User: My target is methylmalonyl-CoA epimerase from Gemmatimonadota, and my binder is an antibody Fv. What does the site look like?

Target: MSERTLDHVGIAVPSLDEAIATWAALTEGPAAGRETVLDQGVEVVFVGSGHGRVELLAPTRADSPIARFLDRRGPGLHHLCYRVPDLRSALAAHASAGFELIDLEPRRGTHDHLVAFLHPRTSGGVLVELLEKRDRTVSAI

Starting design: VH: QVQLVQSGAEVKKPGASVKVSCKAFGYDFDDYDMHWVRQAPGQGLEWVGWIDLDFDITRYAQKFQGRVTMTRDTSISTAYMELSRLRSDDTAVYYCARALSKTDWRTIGYWGQGTMVTVSS VL: DIQMTQSPSSVSASVGDRVTIACQASQSSKKELNWYQQRPGKAPQLLIYKASSLQSGVPSRFSGSGSGTDFTLTINSLQPEDFATYYCQQGDNIPWTFGGGTKLEIK

Co-folded model of the target and the binder:
């Protein structure tokens, strides 16, 4: 009934520091939530807020998927991320509808949210991320 | 023009590992999935798994999960399949095979010549 | 896993004959059904993909039909080079699975 909310647009960049200045100017918004994702070999930061925010992704090592993206395609748009209320159910529905999953199961992403990627070849060449916000008081204990 | 050239025949003892290579010619290696299919002597075809060479994602048939690893080296346009803890019933010709097209990864379009792996006790 | 049942397991035929090979999936594979030819000592070669599409370079005497669970490969007017083993393969659900093969022999 309700349409999905765009959580962010992902942008692959060689280095966060220079890209932050560019995107802060373009979004007229602040950088926040700088985080290293060790298992992916990337460092991320959000710039701006709401539906117009971007997630900048820079590699932290040569074998990072982002390093490979940069080598093949150069800096630029990397993915769109949509919020879903139940990621496991969304993955099952999309698989049944003919979308190819990159991640067969939800995994932990930035800020401890659950994420999974769909393969771009079943979405017209666009890498799509689905995100379930964790309704938990992570910092409470 | 598409050509897949595999490494030579291997003879192994039970419990060993084998790594078969598959070098690609005549196309942009990273743009197409690579399947691995085996055929035991006198038997039919059995899908082992595939690797998405762009995203480095693998899917294996359940019976090989935990024993097979598929990798690639994009700098030399070469895919690899390694099978560990070999058993005599792993004796087969192993084929690498490229997906038909960028958008039809479900169809196996082009096959290598095959690599005979013999596991003898 | 989707199991593929192929029939007959072998068939003897003469040059010029029409041969039909059947493939049945244990659950629907939609149109994700492919056919391969394998000559003795050779790698398989793609003939038909997506149930009915002819691969480039394959003679028009080969045709495929079907969808869902029941599929057919037809060879009209057999030629000497058509004596080989034929396999179907579903590409709808991992793991990809093959039929057991149909060996086509000369009478």
């Amino acid at each position: 009934m309700s349409e999905r909310t765009l959580d962010h647009v992902g942008i692959a960049v060689p280095s966060l520091d220079e890209a932050i200045a560019t995107w802060a100017a373009l979004t007229e918004g602040p950088a926040a939530g700088r985080e290293t994702v060790l298992d992916q070999g990337v460092e991320v930061v959000f710039v701006g807020s709401g539906h117009g925010r971007v997630e900048l992704l820079a590699p932290t090592r040569a074998d990072s998927p982002i390093a490979r993206f940069l080598d093949r395609r150069g800096p630029g748009l990397h993915h769109l991320c949509y919020r879903v209320p139940d990621l496991r159910s969304a993955l099952a529905a999309h698989a049944s509808a003919g979308f190819e999953l990159i991640d067969l199961e939800p995994r932990r992403g930035t800020h401890d949210h659950l994420v999974a990627f769909l393969h771009p070849r079943t979405s017209g060449g666009v890498l799509v991320e689905l995100l379930e916000k964790r309704d938990r008081t992570v910092s409470a204990i | 023009q598409v050509q897949l050239v595999q490494s030579g025949a291997e003879v192994k003892k039970p419990g060993a590992s084998v790594k078969v290579s598959c070098k690609a010619f005549g196309y942009d290696f990273d743009d197409y999935d690579m399947h691995w299919v085996r055929q035991a002597p006198g038997q039919g075809l059995e899908w082992v798994g595939w690797i998405d060479l762009d995203f480095d994602i693998t899917r294996y048939a359940q019976k090989f999960q935990g024993r097979v690893t598929m990798t690639r080296d994009t700098s030399i346009s070469t895919a690899y399949m390694e099978l560990s803890r070999l058993r005599s019933d792993d004796t087969a010709v192993y084929y690498c095979a490229r997906a038909l097209s960028k958008t039809d990864w479900r169809t196996i379009g082009y096959w290598g010549q095959g690599t005979m792996v013999t596991v003898s006790s | 896993d989707i199991q593929m049942t192929q029939s007959p397991s072998s068939v003897s035929a003469s040059v010029g004959d029409r041969v039909t090979i059947a493939c049945q999936a244990s659950q629907s594979s939609k149109k994700e059904l492919n056919w391969y030819q394998q000559r003795p000592g050779k790698a398989p070669q793609l003939l038909i993909y997506k149930a009915s599409s002819l691969q480039s370079g394959v003679p028009s005497r080969f045709s495929g039909s079907g969808s869902g669970t029941d599929f057919t490969l037809t060879i009209n007017s057999l030629q000497p080079e058509d004596f080989a083993t034929y396999y179907c393969q579903q590409g709808d659900n991992i793991p990809w699975t093959f039929g057991g093969g149909t060996k086509l022999e000369i009478k």

Advisor: The target offers a basic helical patch of Arg68, Phe69, Arg72 and Arg73, alongside loops bearing Glu100, Leu101, Ile102, Leu104, His119, Pro120, Arg121, Thr122 and Leu127. Numbering runs sequentially along each chain. All structures are computed, and outcomes reflect how a prediction model scores the interface, with nothing measured at the bench.

User: What does VH D33Q with I57N do?

Advisor: This mutant is far inferior to the start by the score. VH Asp33 normally forms a salt bridge with target Arg121, and VH Ile57 rests against target Ile102. The mutant cannot be placed reliably; losing either the charge or the hydrophobic contact could be responsible.

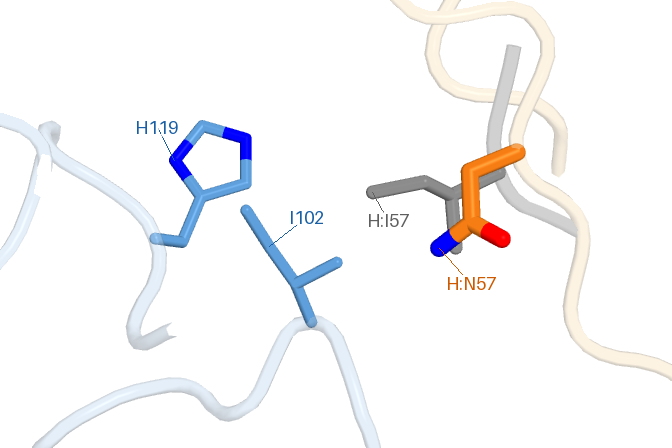
VH I57N is overlaid on the earlier pose near target Ile102 and His119, with the old side chain gray, the new orange and target residues blue. Dashes in these pictures mark polar contacts in a single prediction; the text follows the consensus of the predictions, so the two can differ.

User: And VH D33E?

Advisor: It is predicted to impair binding severely. Glutamate keeps the charge, yet no dependable pose emerges, suggesting that the bridge to target Arg121 needs aspartate's shorter reach.

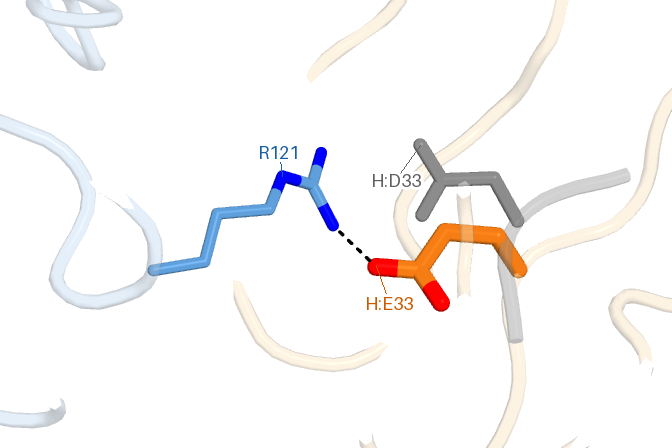
VH D33E appears beside target Arg121.

User: What about VH D30T with D31S?

Advisor: By the score, the pair is much inferior. Both aspartates bridge to target Arg72, and VH Asp30 also reaches target Arg68. Neutral replacements plausibly forfeit that attraction, though their own contacts are uncertain.

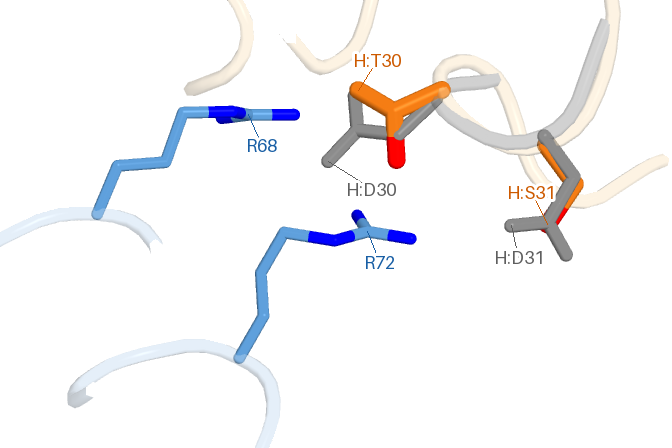
VH D30T and D31S are overlaid on the earlier pose near target Arg68 and Arg72.

User: How does VH W50H with R59E fare?

Advisor: Predicted binding is sharply impaired. VH Trp50 only grazes target Glu100 and Arg121, whereas VH Arg59 hydrogen-bonds to the target backbone at Leu101 and Ile102 and leans on Leu104. Glutamate cannot donate those bonds, but the pose is unresolved and either substitution may contribute.

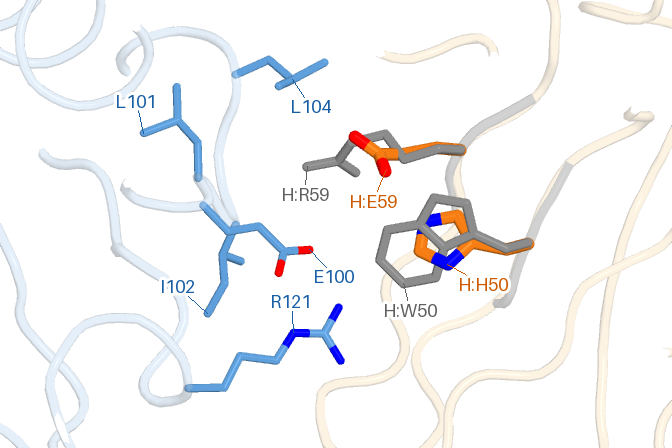
VH W50H and R59E are superimposed on the earlier pose with target Glu100, Leu101, Ile102, Leu104 and Arg121.

User: What happens with VH L53D?

Advisor: It is far inferior by the score. VH Leu53 makes a backbone hydrogen bond with target Arg68, which aspartate could in principle keep. The contacts do not explain why the mutant lacks a reliable pose.

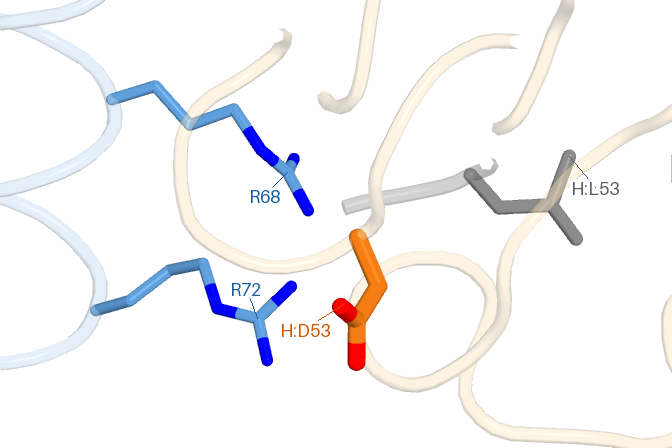
VH L53D is shown with target Arg68 and Arg72.

User: And VH I57F?

Advisor: This substitution is predicted to improve binding, and the mutant becomes the working design. Phenylalanine keeps isoleucine's contact with target Ile102 and adds target His119. Its broader ring probably spans the two loops better.

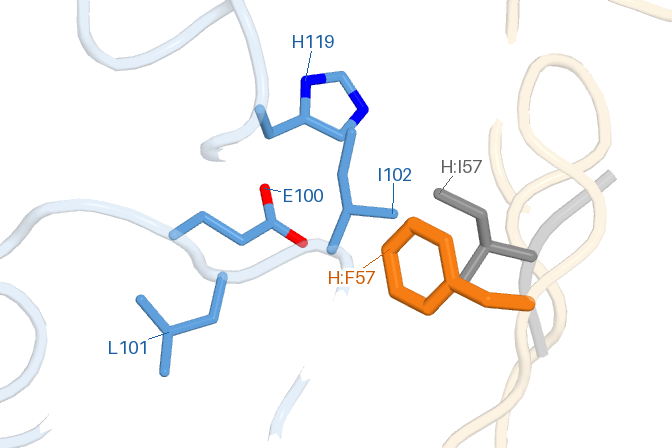
VH I57F appears among target Glu100, Leu101, Ile102 and His119.

User: What does VH D52Y do?

Advisor: The mutant is far inferior to the working design by the score. VH Asp52 hydrogen-bonds to target His119 and pairs with target Arg121. Tyrosine removes the charge and adds bulk, which may be why no convincing pose remains.

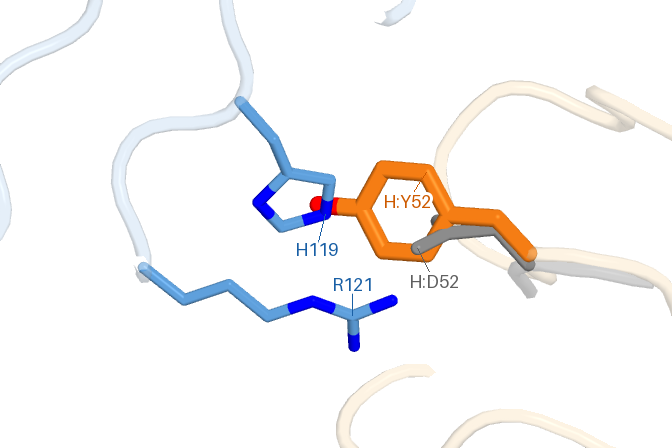
VH D52Y is overlaid on the earlier pose beside target His119 and Arg121.

User: How about VH D52H with W105P?

Advisor: Together they are predicted to impair binding heavily. Besides replacing that aspartate, they remove VH Trp105, which lies against target Glu100, Arg121 and Thr122. The placement is uncertain, and this mutant alone cannot apportion the loss.

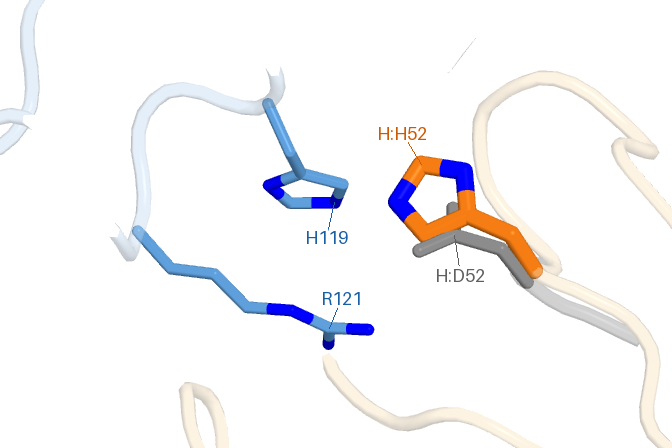
VH D52H is set on the earlier pose near target His119 and Arg121.

User: And VH D33Y with D52L?

Advisor: The score rates this as greatly inferior. VH Asp33 sits near the like-charged target Glu100, but any relief from removing it seems outweighed: both acidic partners of target Arg121 disappear, and no trustworthy pose results.

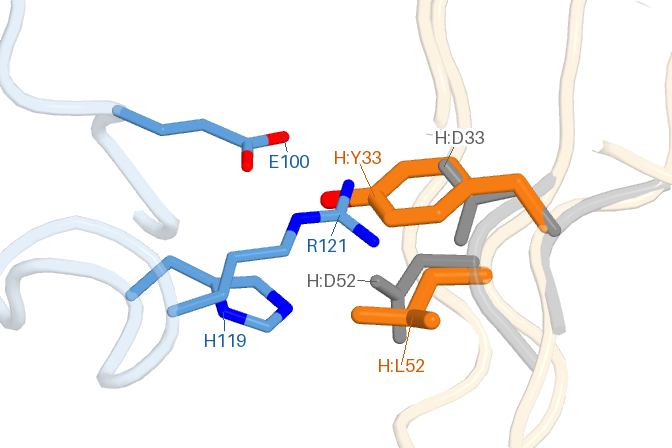
VH D33Y and D52L are overlaid on the earlier pose with target Glu100, His119 and Arg121.

User: What about VH F57I with R59H?

Advisor: Binding is predicted to be strongly impaired. The ring against target Ile102 and His119 goes, as does the arginine touching target Leu101 and Leu104, leaving the pose unsettled. This mutant differs from the start only by R59H, so histidine appears to be a poor stand-in, perhaps for lack of reach.

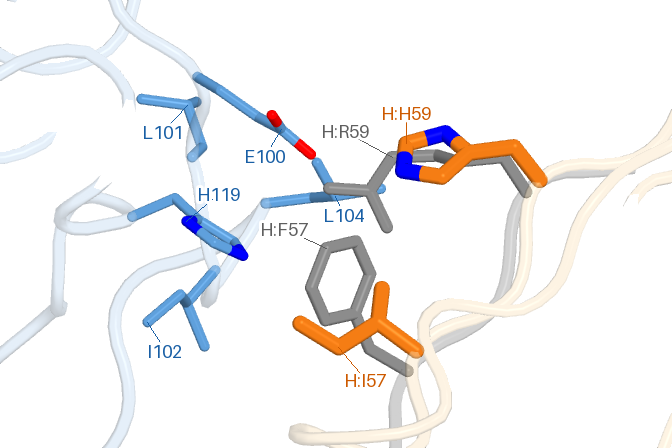
VH F57I and R59H appear with target Glu100, Leu101, Ile102, Leu104 and His119.

User: How does VH R59Y with W105K compare?

Advisor: It is much inferior by the score. Tyrosine may not reproduce arginine's bond to the target Leu101 backbone, and lysine puts positive charge where tryptophan meets target Arg121. Without a credible pose, both explanations stay tentative.

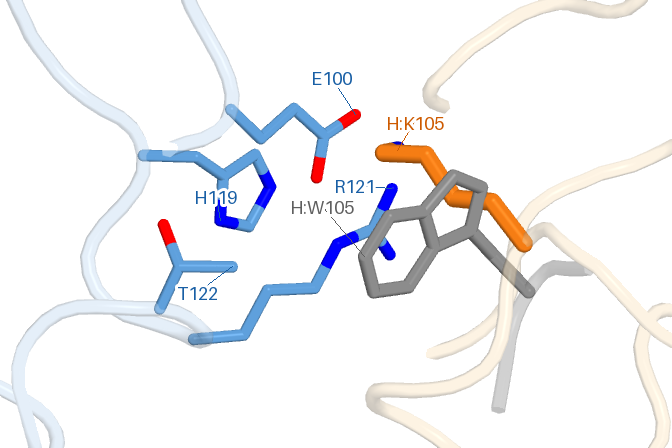
VH W105K is superimposed on the earlier pose near target Glu100, His119, Arg121 and Thr122.

User: And VH W105P alone?

Advisor: It is predicted to impair binding. Proline still touches target Arg121 but loses Glu100 and Thr122, presumably because it covers less surface. The milder setback suggests that D52H adds to the damage when the two are combined.

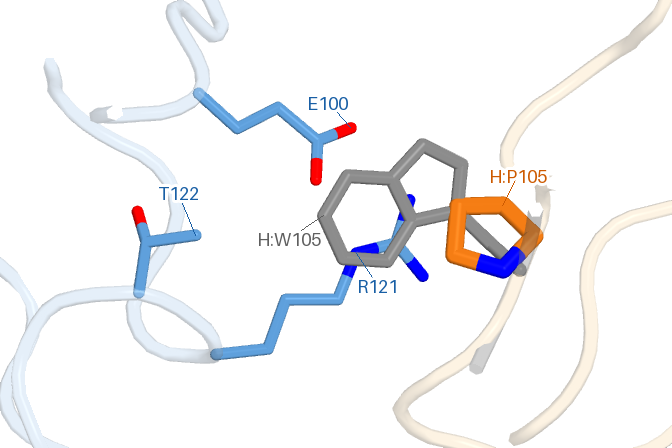
VH W105P is shown against target Glu100, Arg121 and Thr122.

User: What does VH D30Q with D52Y give?

Advisor: A far inferior mutant, by the score. It lacks a reliable pose, having lost the acids that engage target Arg68 and Arg72 on the helix and His119 and Arg121 on the loop. D52Y alone is already very damaging, so the effect of D30Q is unclear.

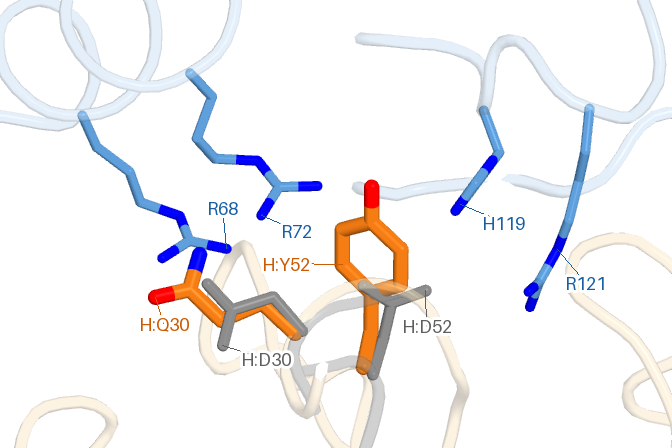
VH D30Q and D52Y are overlaid on the earlier pose with target Arg68, Arg72, His119 and Arg121.

User: How about VH D30W with L53I?

Advisor: This pair is superior by the score, and both substitutions enter the working design. VH Trp30 lies against target Arg68 and Arg72 without aspartate's salt bridges, and VH Asp54 also loses its bridge to target Arg72. VH Ile53 makes no lasting contact, where leucine now only brushes target Arg68. Aromatic packing against arginine may compensate for the lost bridges, but neither substitution is isolated.

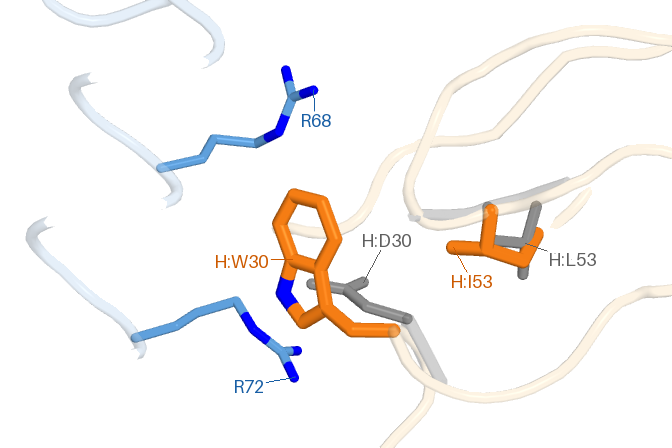
VH D30W and L53I appear beside target Arg68 and Arg72.

User: And VH D31E with D54W?

Advisor: They are predicted to improve binding, so both are carried forward. The salt bridge from VH position 31 shifts from target Arg72 to Arg73. VH Trp54 keeps the backbone hydrogen bond with target Arg68 and adds packing against Arg68, Phe69, Arg72 and Arg73. Wider coverage of the helix could explain the gain, though the credit cannot be divided.

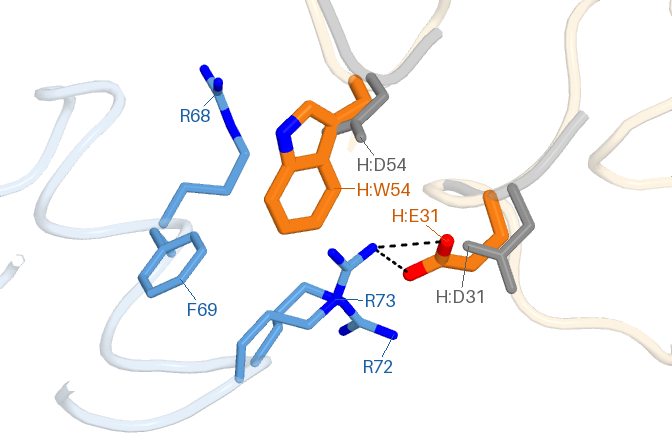
VH D31E and D54W are shown with target Arg68, Phe69, Arg72 and Arg73.

User: What about VH E31D with D52K?

Advisor: By the score, it is far inferior to the working design. It shortens the acid paired with target Arg73 and replaces the partner of target His119 with a positive side chain. Repulsion from target Arg121 is plausible, but the pose is uncertain and both substitutions may matter.

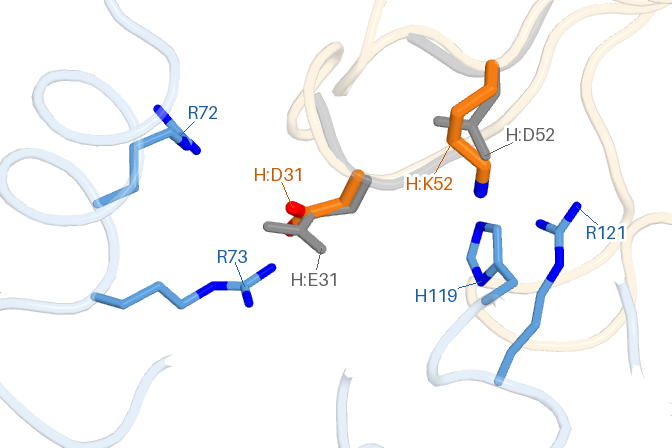
VH E31D and D52K are set on the earlier pose near target Arg72, Arg73, His119 and Arg121.

User: Which design ranks highest overall?

Advisor: The one carrying VH D30W, D31E, L53I, D54W and I57F. It is far superior to the start by the score, and its interface is predicted with moderate confidence.

Final design: VH: QVQLVQSGAEVKKPGASVKVSCKAFGYDFWEYDMHWVRQAPGQGLEWVGWIDIWFDFTRYAQKFQGRVTMTRDTSISTAYMELSRLRSDDTAVYYCARALSKTDWRTIGYWGQGTMVTVSS VL: DIQMTQSPSSVSASVGDRVTIACQASQSSKKELNWYQQRPGKAPQLLIYKASSLQSGVPSRFSGSGSGTDFTLTINSLQPEDFATYYCQQGDNIPWTFGGGTKLEIK

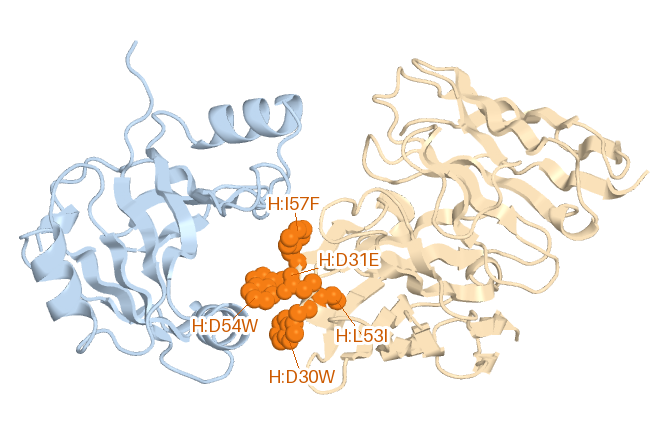
The final complex shows the target in pale blue and the binder in pale orange, with side chains that differ from the start as orange spheres.

User: What does this target want from a binder?

Advisor: At the target helix, the predictions favor aromatic surface combined with acids: VH Trp30 and Trp54 cover the arginines, while VH Asp28 and Glu31 pair with target Arg72 and Arg73, respectively.

At the loops, they favor short acids, with VH Asp33 facing target Arg121 and VH Asp52 facing target His119. They also favor aromatic VH Phe55 and Phe57 over target Ile102 and His119, the long hydrogen-bond donor VH Arg59 at the target backbone, and broad VH Trp105 over target Glu100, Arg121 and Thr122.

Within VH, they argue against lengthening Asp33, putting bulky or positive residues at 52, placing aspartate at 53, replacing Arg59 or Trp105, and swapping both acids at 30 and 31 for small neutral residues.